A methionine on a strand, just ahead of a pair of loop glycines, was the most distinctive residue of this site on adenosylmethionine-8-amino-7-oxononanoate aminotransferase from Bacillota, an enzyme of biotin synthesis. The rest of the site mixed nonpolar, aromatic and charged side chains from helices, strands and loops.

The target, possibly a single domain of the enzyme, had this sequence: MANHKVFDAFYSDDDRLALMHGPTFMGNPLACAVALKGIEIFEREDYMSKIRHIEQVSRGEMEAFTDPRIKEVRIMGGCVCVEVHDSRDLEGFQQFAYERGVFSRPFLNYMYSMVPYVISDEELIKIFDVMKEWFREK

The starting design was a minibinder of 92 residues: GVDPIYLILGEFLREQLENSGMSPEELFEAIRYFLPPGAEVVERKVEELSPDTLRLDLYYRLPNDPNRLRQLIYVFRRDGNRIEVDVEEHHH

Predicted complex (target, then binder):
């Protein structure tokens, strides 16, 4: 019988959540959506409310943002995705953001943020300001 | 095609699996976190296609389009120390 535990073998304790991203993404990362015992239903309702708020703030800050290099801005829940026409326009963004206290690593031609639902409005706006500042320094 | 947000989520999950690992339950919760607000998950399936390959299916409906069943498929494959991720999106 073959051992089918390949993903279980890479499963670590809860500390792996603290290693994912910089300070902006460490508060309550995606994997912490694993429910706390006994309050899962209550936390899910609070979670949806917070995500709807984050989406509203994100749309207010990013929905109308434009630049000739941007093909489209997509916003869904706690994710904002800025798609550029040419991925070379994102070279250096990760370091630029890191120097400003934001961890965001582009993927292909996507600059994006994925935030924990406990993020403050101030931190959320800081992320978006850095993303917009990247295009304004050209 | 596939909504770019699900491609980005796939890359995030790939990195997490390579660096720290995630259970199938944690993978589904991460995916659910990025569904459109109000999405109703109808069914979740986990299938180990091989010792190195895991398939996750998530079926959901949106409140503004309740007659369309949406299916999101993630396939994670281990190749040595690396994880490869494929994503498909289907409507029914």
């Amino acid at each position: 019988m073959a051992n089918h535990k390949v993903f279980d073998a890479f499963y670590s304790d809860d500390d792996r959540l603290a290693l994912m991203h910089g300070p902006t993404f460490m508060g309550n990362p995606l994997a912490c959506a694993v429910a706390l015992k006994g309050i899962e239903i209550f936390e899910r309702e609070d979670y949806m409310s917070k995500i709807r708020h984050i989406e509203q703030v994100s749309r207010g800050e990013m929905e109308a943002f434009t630049d000739p290099r941007i093909k489209e801005v997509r916003i869904m829940g706690g994710c904002v995705c800025v798609e550029v026409h040419d991925s070379r326009d994102l070279e250096g963004f990760q370091q630029f953001a890191y120097e400003r206290g934001v961890f965001s690593r582009p993927f292909l031609n996507y600059m994006y943020s994925m935030v924990p639902y406990v993020i403050s409005d101030e931190e959320l706006i800081k992320i978006f300001d850095v993303m917009k500042e990247w295009f304004r320094e050209k | 095609g596939v909504d770019p947000i699900y491609l980005i989520l796939g890359e995030f999950l790939r990195e997490q699996l390579e660096n720290s690992g995630m259970s199938p339950e944690e993978l589904f919760e991460a995916i659910r976190y990025f569904l459109p607000p109000g999405a109703e998950v109808v069914e979740r399936k986990v299938e180990e296609l091989s010792p190195d390959t895991l398939r996750l299916d998530l079926y959901y409906r949106l409140p503004n389009d309740p007659n369309r069943l949406r299916q999101l498929i993630y396939v994670f494959r281990r190749d040595g120390n690396r994880i490869e991720v494929d994503v498909e999106e289907h409507h029914h």

This design could not be placed reliably on the target. Each step mutated the incumbent, the best design so far, and was compared with it. All structures and effects on binding came from computation, and none was measured.

## Step 1: Glu11 and Met22

With tyrosine in place of Glu11 in the binder's first helix and glutamine in place of Met22 in the following loop, the modelled interface deteriorated. One mutation removed a negative charge and the other made a nonpolar position polar. Neither design had a dependable pose, so no contacts could explain the result. The starting design remained the incumbent.

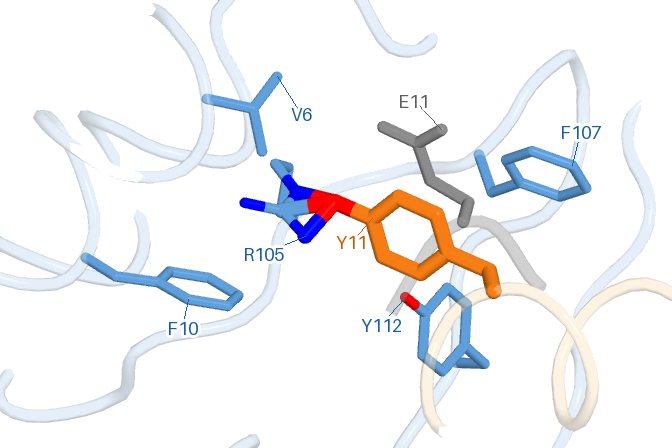
Tyrosine (orange) in place of Glu11 (gray), with target Val6, Phe10, Arg105, Phe107 and Tyr112 in blue. These views use one predicted model apiece and draw its polar contacts as dashes; the text goes by what most predictions agree on, which may be fewer bonds.

## Step 2: Phe12

Leucine in place of Phe12, in the first helix, improved the modelled interface greatly. The binder now took up a well-defined position, with Leu12 against Pro29 and Leu30 of a target helix. Both side chains are hydrophobic, so the difference probably lay in shape: leucine may have fitted where a larger, rigid ring could not. This variant became the incumbent.

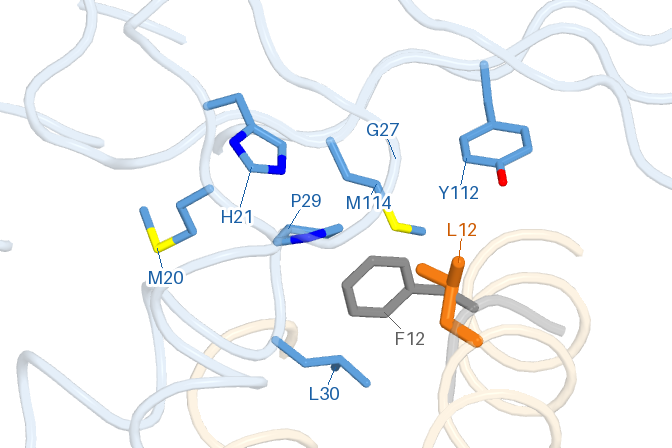
Leucine in place of Phe12, with target residues including Pro29, Leu30, Tyr112 and Met114.

## Step 3: Leu12 and Leu17

The modelled interface deteriorated sharply with threonine in place of Leu12 and valine in place of Leu17. In the incumbent, Leu12 lay against target Pro29 and Leu30, while Leu17 only grazed target Ala9; the variant had no reliable pose. Both replacements are shorter and branched at the beta carbon, which could have cost nonpolar contact and unsettled the first helix. Their effects could not be separated, and both leucines were kept.

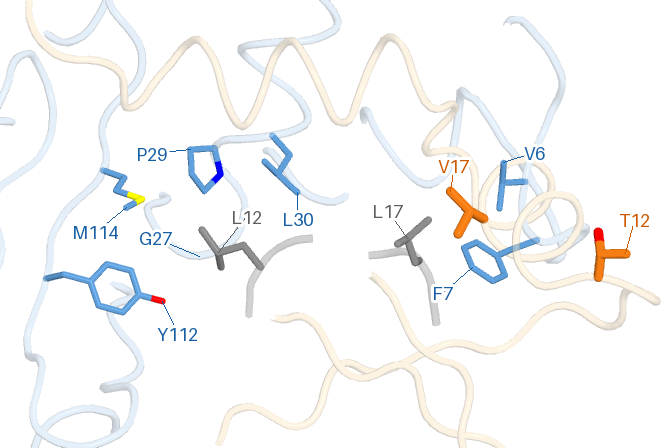
Threonine in place of Leu12 and valine in place of Leu17, overlaid on the earlier pose with target Val6, Phe7, Pro29 and Leu30.

## Step 4: Ser20

Glycine in place of Ser20, in the loop after the first helix, improved the modelled interface. The serine had brushed target Ala9, Phe10 and Tyr11, whereas glycine made no consistent contact. The binder shifted, losing the salt bridge from its Glu26 to target Arg16 and the packing of its Leu54 against target Val6, but its Glu29 also moved away from the like charge of target Glu40. Glycine's backbone freedom may have allowed a better seating with less repulsion. The mutation was carried forward.

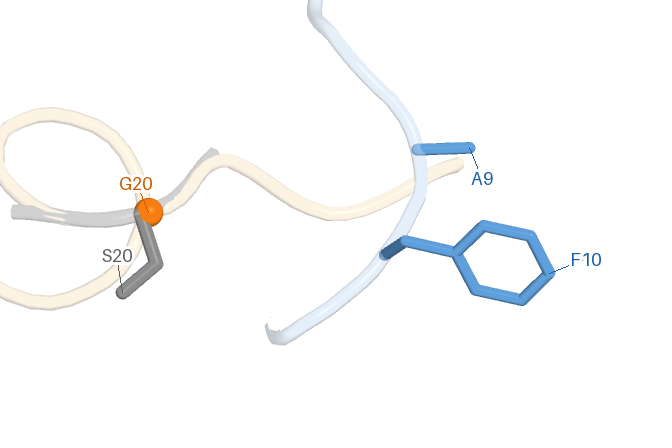
Glycine in place of Ser20, with target Ala9 and Phe10.

## Step 5: Leu13

With phenylalanine in place of Leu13, the modelled interface deteriorated severely. This first-helix leucine had rested on target Leu30, and the variant could no longer be placed with confidence. As at binder position 12, the surface around target Leu30 seemed to accommodate leucine better than an aromatic ring. The incumbent stood.

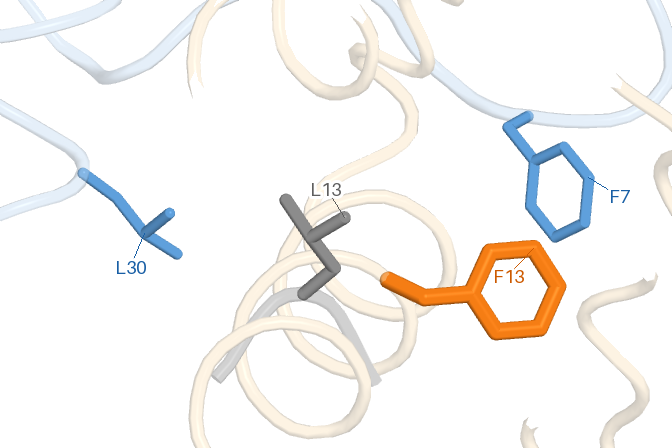
Phenylalanine in place of Leu13, overlaid on the earlier pose with target Phe7 and Leu30.

## Step 6: Tyr33

Asparagine in place of Tyr33, in the second helix, caused a large deterioration of the modelled interface. The tyrosine had nestled against target Ala33, Leu36 and Tyr47 and hydrogen-bonded to the backbone of target Val115 and Tyr117. Asparagine kept the packing and a backbone hydrogen bond with target Tyr47 and added a hydrogen bond to target Arg44, but lost the rest, probably for lack of reach and nonpolar surface.

The pose also shifted: binder Leu12 left target Leu30 and met target Met114, and binder Glu25 lost its packing and salt bridge with target Lys37. Tyrosine was retained.

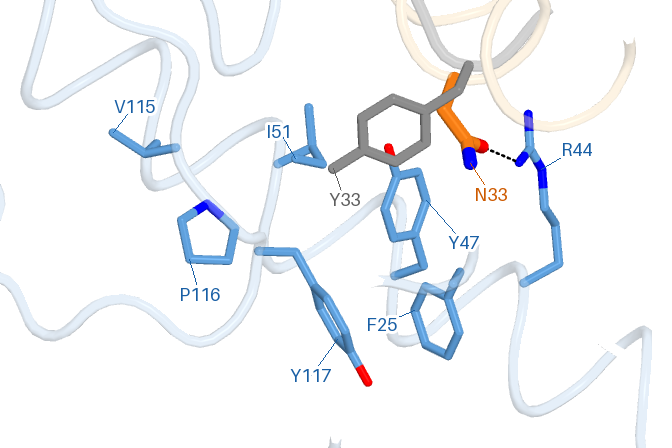
Asparagine in place of Tyr33, with target residues including Arg44, Tyr47, Val115 and Tyr117.

## Step 7: Tyr6 and Ile8

When the first helix received histidine in place of Tyr6 and leucine in place of Ile8, the modelled interface deteriorated greatly. Both original residues had faced the target's strands, the tyrosine covering Met76 and the isoleucine lying among Cys81, Tyr110, Tyr112 and Met114. No dependable pose remained. The smaller, more polar ring, the altered branching, or both may have spoiled the fit, and the pair was discarded.

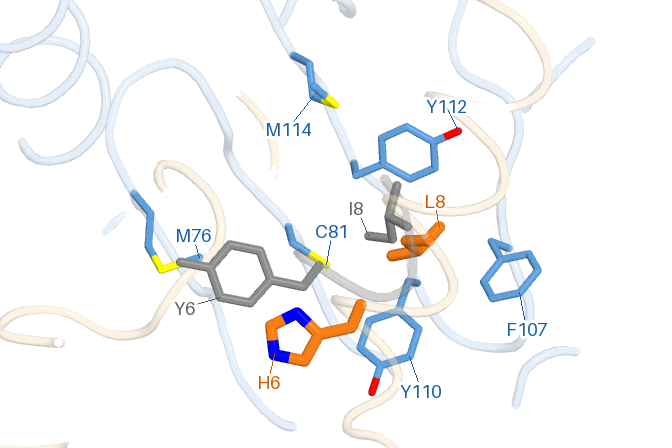
Histidine in place of Tyr6 and leucine in place of Ile8, with target Met76, Cys81, Tyr110, Tyr112 and Met114.

## Step 8: Gln16 and Gly21

Isoleucine in place of Gln16 in the first helix, with histidine in place of Gly21 in the loop, made the modelled interface much worse. The glutamine had leaned on target Leu30, but isoleucine only skimmed target Pro29 and Ala33. Histidine grazed target Val6 and Phe7, where glycine had made no lasting contact. The binder moved, taking its Leu12 and Leu13 off target Leu30 and its Glu25 off target Lys37. This lost packing plausibly explained the result, though either mutation could have caused it. Neither was kept.

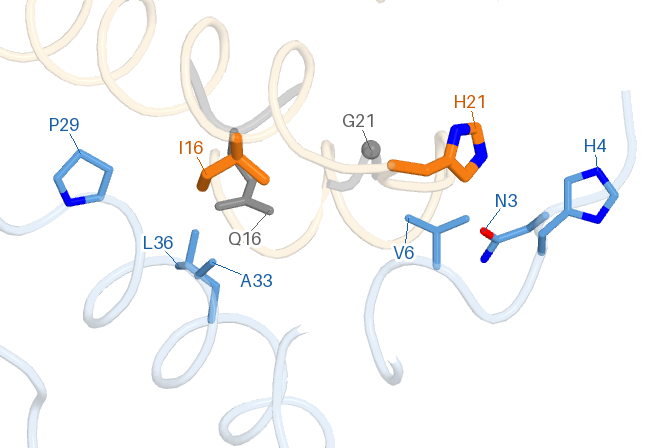
Isoleucine in place of Gln16 and histidine in place of Gly21, with the old binder overlaid on the new pose near target Val6, Pro29 and Ala33.

## Step 9: Pro37

The modelled interface deteriorated with tryptophan in place of Pro37, in the loop after the second helix. Proline had sat against target Ile51 and Gly77; tryptophan lay instead on target Met48 and Arg52, and binder Tyr33 gained packing with target Tyr117. The new contacts apparently did not make up for proline's compact fit or its restraint of the loop. Proline stayed.

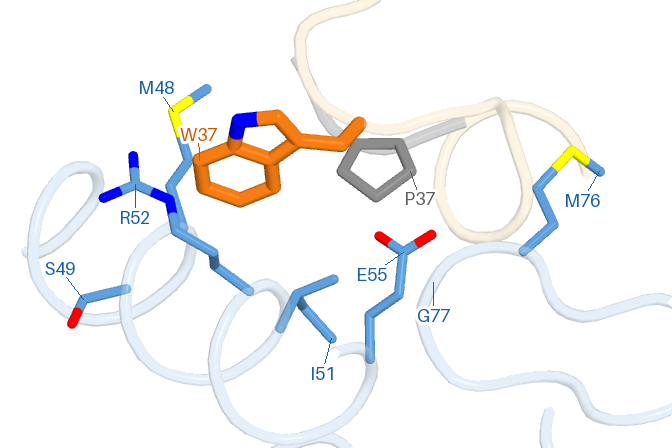
Tryptophan in place of Pro37, with target residues including Met48, Ile51, Arg52 and Gly77.

## Step 10: Ser23 and Phe34

With methionine in place of Ser23 and valine in place of Phe34, the modelled interface deteriorated steeply. The loop serine had scarcely reached target Ala9, whereas the phenylalanine, in the second helix, had engaged target Pro29, Cys79 and Met114. The variant lacked a reliable pose and was dropped. Valine was probably too small to span that nonpolar patch, although the methionine may also have contributed.

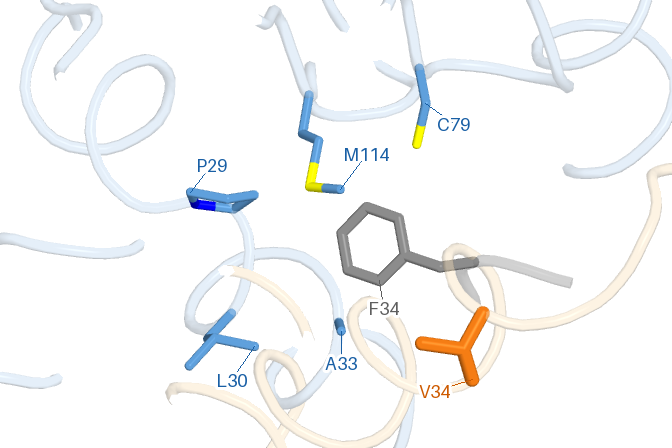
Valine in place of Phe34, overlaid on the earlier pose with target Pro29, Cys79 and Met114.

## Step 11: Ile5

Serine in place of Ile5, early in the first helix, left the modelled interface far poorer. Isoleucine had covered target Met76 and Cys79, and without it the binder had no well-defined position. These sulfur-containing strand residues appeared to need a hydrophobic partner that a small, polar serine could not supply. The incumbent was unchanged.

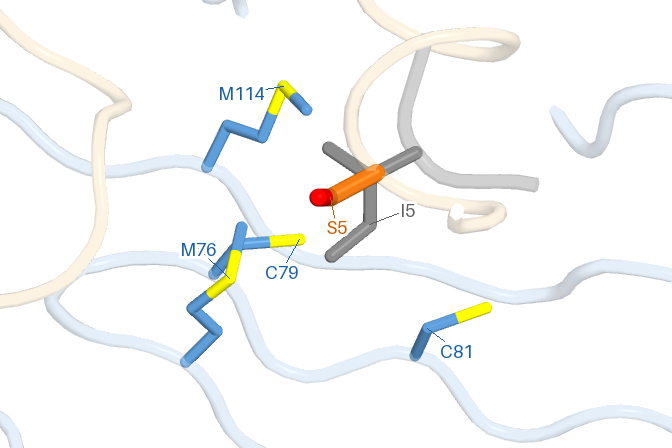
Serine in place of Ile5, with target Met76, Cys79, Cys81 and Met114.

## Step 12: Asp3 and Phe34

With asparagine in place of Asp3 and tryptophan in place of Phe34, the modelled interface improved greatly. Near the binder's amino terminus, the aspartate's salt bridge to target Arg74 gave way to faint contact with target Arg74 and Met76. Tryptophan kept the phenylalanine's contacts with target Pro29 and Met114 and met target Gly78 instead of Cys79. Binder Leu12 took over from Ile8 against target Met114, and binder Tyr33 lost its hydrogen bond to the backbone of target Val115.

The broader ring may have filled the space beside the target glycine, but neither mutation was tried alone, so the credit could not be assigned. Both passed into the new incumbent.

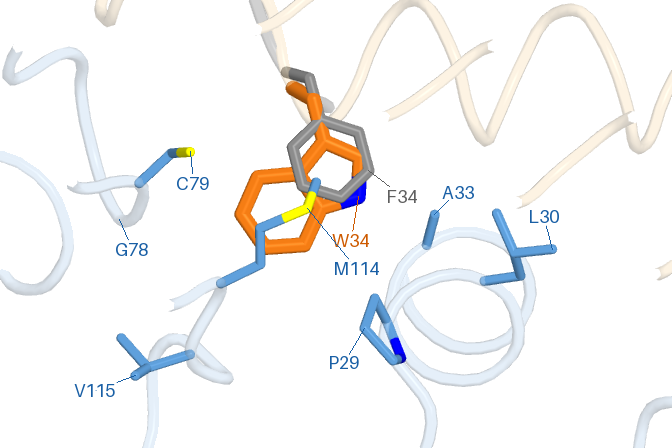
Tryptophan in place of Phe34, with target residues including Pro29, Gly78, Cys79 and Met114.

## Step 13: Tyr33

Serine in place of Tyr33 made the modelled interface deteriorate. The tyrosine's packing against target Ala33, Leu36 and Tyr47 disappeared, as did its hydrogen bonds with target Tyr47 and Tyr117. The binder adopted a different pose, in which serine merely brushed target Met76. As with asparagine, a short polar side chain seemed unable to replace a ring tipped with a hydroxyl, and tyrosine remained.

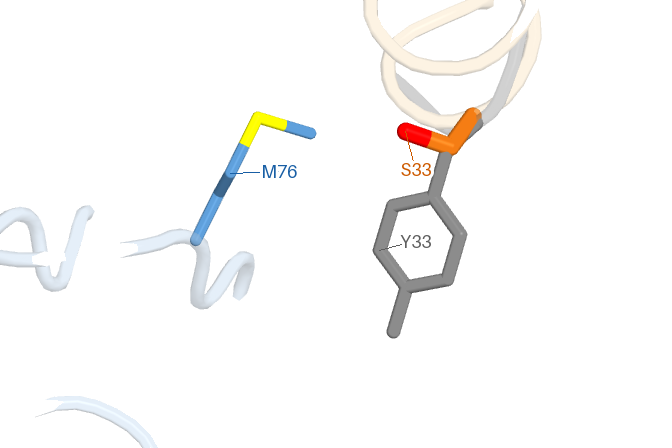
Serine in place of Tyr33, with the old binder overlaid on the new pose near target Met76.

## Step 14: Glu11 and Glu48

The modelled interface deteriorated sharply with aspartate in place of Glu11 and leucine in place of Glu48. Glu11 had lain against target Phe107; in the variant's different pose, aspartate only grazed target Met114. Position 48, on the binder's first strand, had no persistent target contact in either design. Aspartate keeps the charge but is shorter and less suited to a helix, which may have mattered, though an indirect effect of the leucine remained possible. Both were rejected.

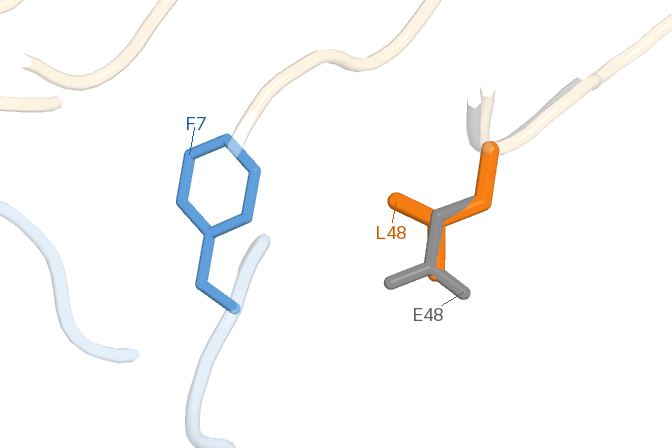
Leucine in place of Glu48, with the old binder overlaid on the new pose and target Phe7 drawn.

## Step 15: Ser23

Threonine in place of Ser23 left the modelled interface essentially unchanged. Serine had lightly touched target Phe7, and threonine made similarly slight contact with target Phe10. An extra methyl group seemed to matter little at this peripheral loop position, and the incumbent kept its serine.

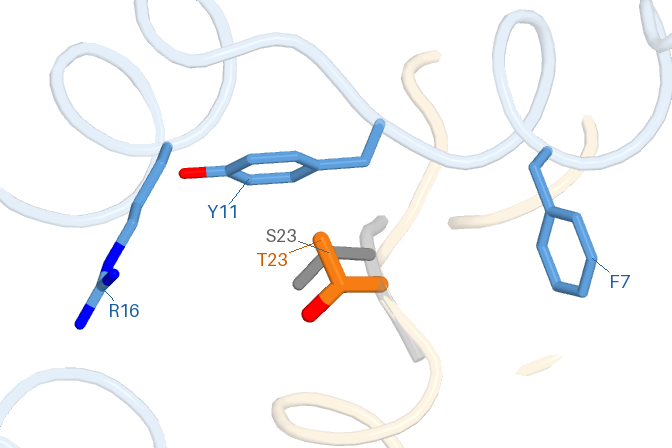
Threonine in place of Ser23, with target Phe7, Tyr11 and Arg16.

## Step 16: Leu54

With glutamate in place of Leu54, on the binder's second strand, the modelled interface held about level. Leucine had rested on target Phe10. Glutamate instead hydrogen-bonded to target His4 and lay along target Val6 and Phe7, while binder Trp34 gained contact with target Val115. Gains and losses apparently balanced, and the mutation was not adopted.

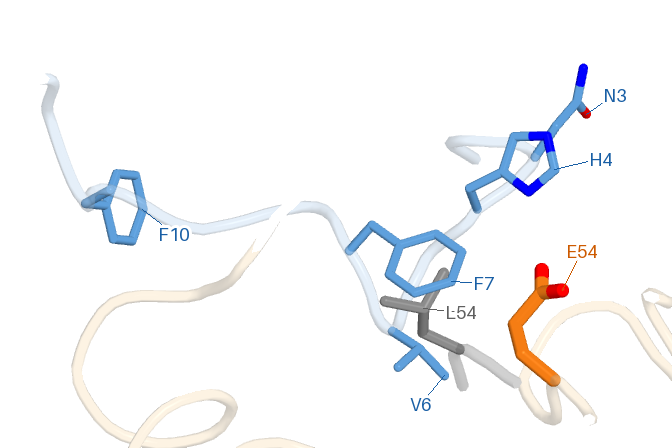
Glutamate in place of Leu54, with target Asn3, His4, Val6, Phe7 and Phe10.

## The final design and the target's preferences

The best design was the incumbent from step 12, with asparagine in place of Asp3, leucine in place of Phe12, glycine in place of Ser20 and tryptophan in place of Phe34. Its interface was predicted with confidence and was far better than that of the starting design.

Its sequence was: GVNPIYLILGELLREQLENGGMSPEELFEAIRYWLPPGAEVVERKVEELSPDTLRLDLYYRLPNDPNRLRQLIYVFRRDGNRIEVDVEEHHH

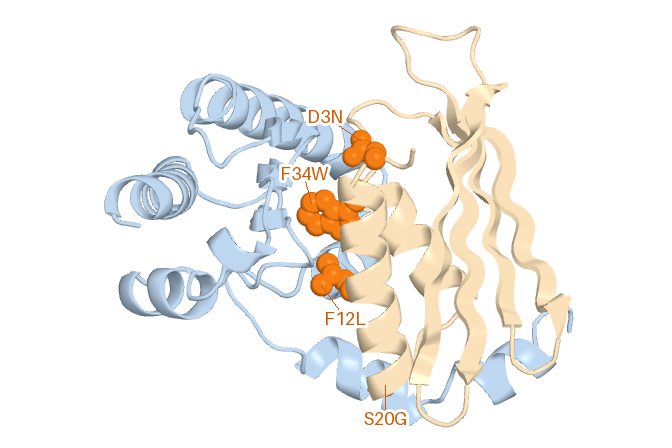
The final complex, with the target pale blue, the binder pale orange and the side chains that differ from the start as orange spheres.

The predictions favored a largely hydrophobic face built from two binder helices. On the first, Ile5 and Tyr6 covered target Met76, Ile8 met target Cys81, Tyr110 and Tyr112, and leucines at 12 and 13 lay against target Leu30. On the second, the predictions favored tyrosine at 33, combining packing with a hydrogen bond to the target backbone, and a large aromatic at 34 against target Pro29 and Met114, although that position was only mutated alongside others. In the loops, glycine at 20 and proline at 37 were preferred. Salt bridges from binder Glu15 and Glu25 to target Arg105 and Lys37, respectively, were present but not tested directly.

Threonine at binder position 23 and glutamate at 54 were tolerated. The predictions disfavored phenylalanine at 12 or 13, tryptophan at 37, and small polar side chains at 5 or 33. Overall, they favored nonpolar and aromatic side chains matched in size and shape to each patch of the target.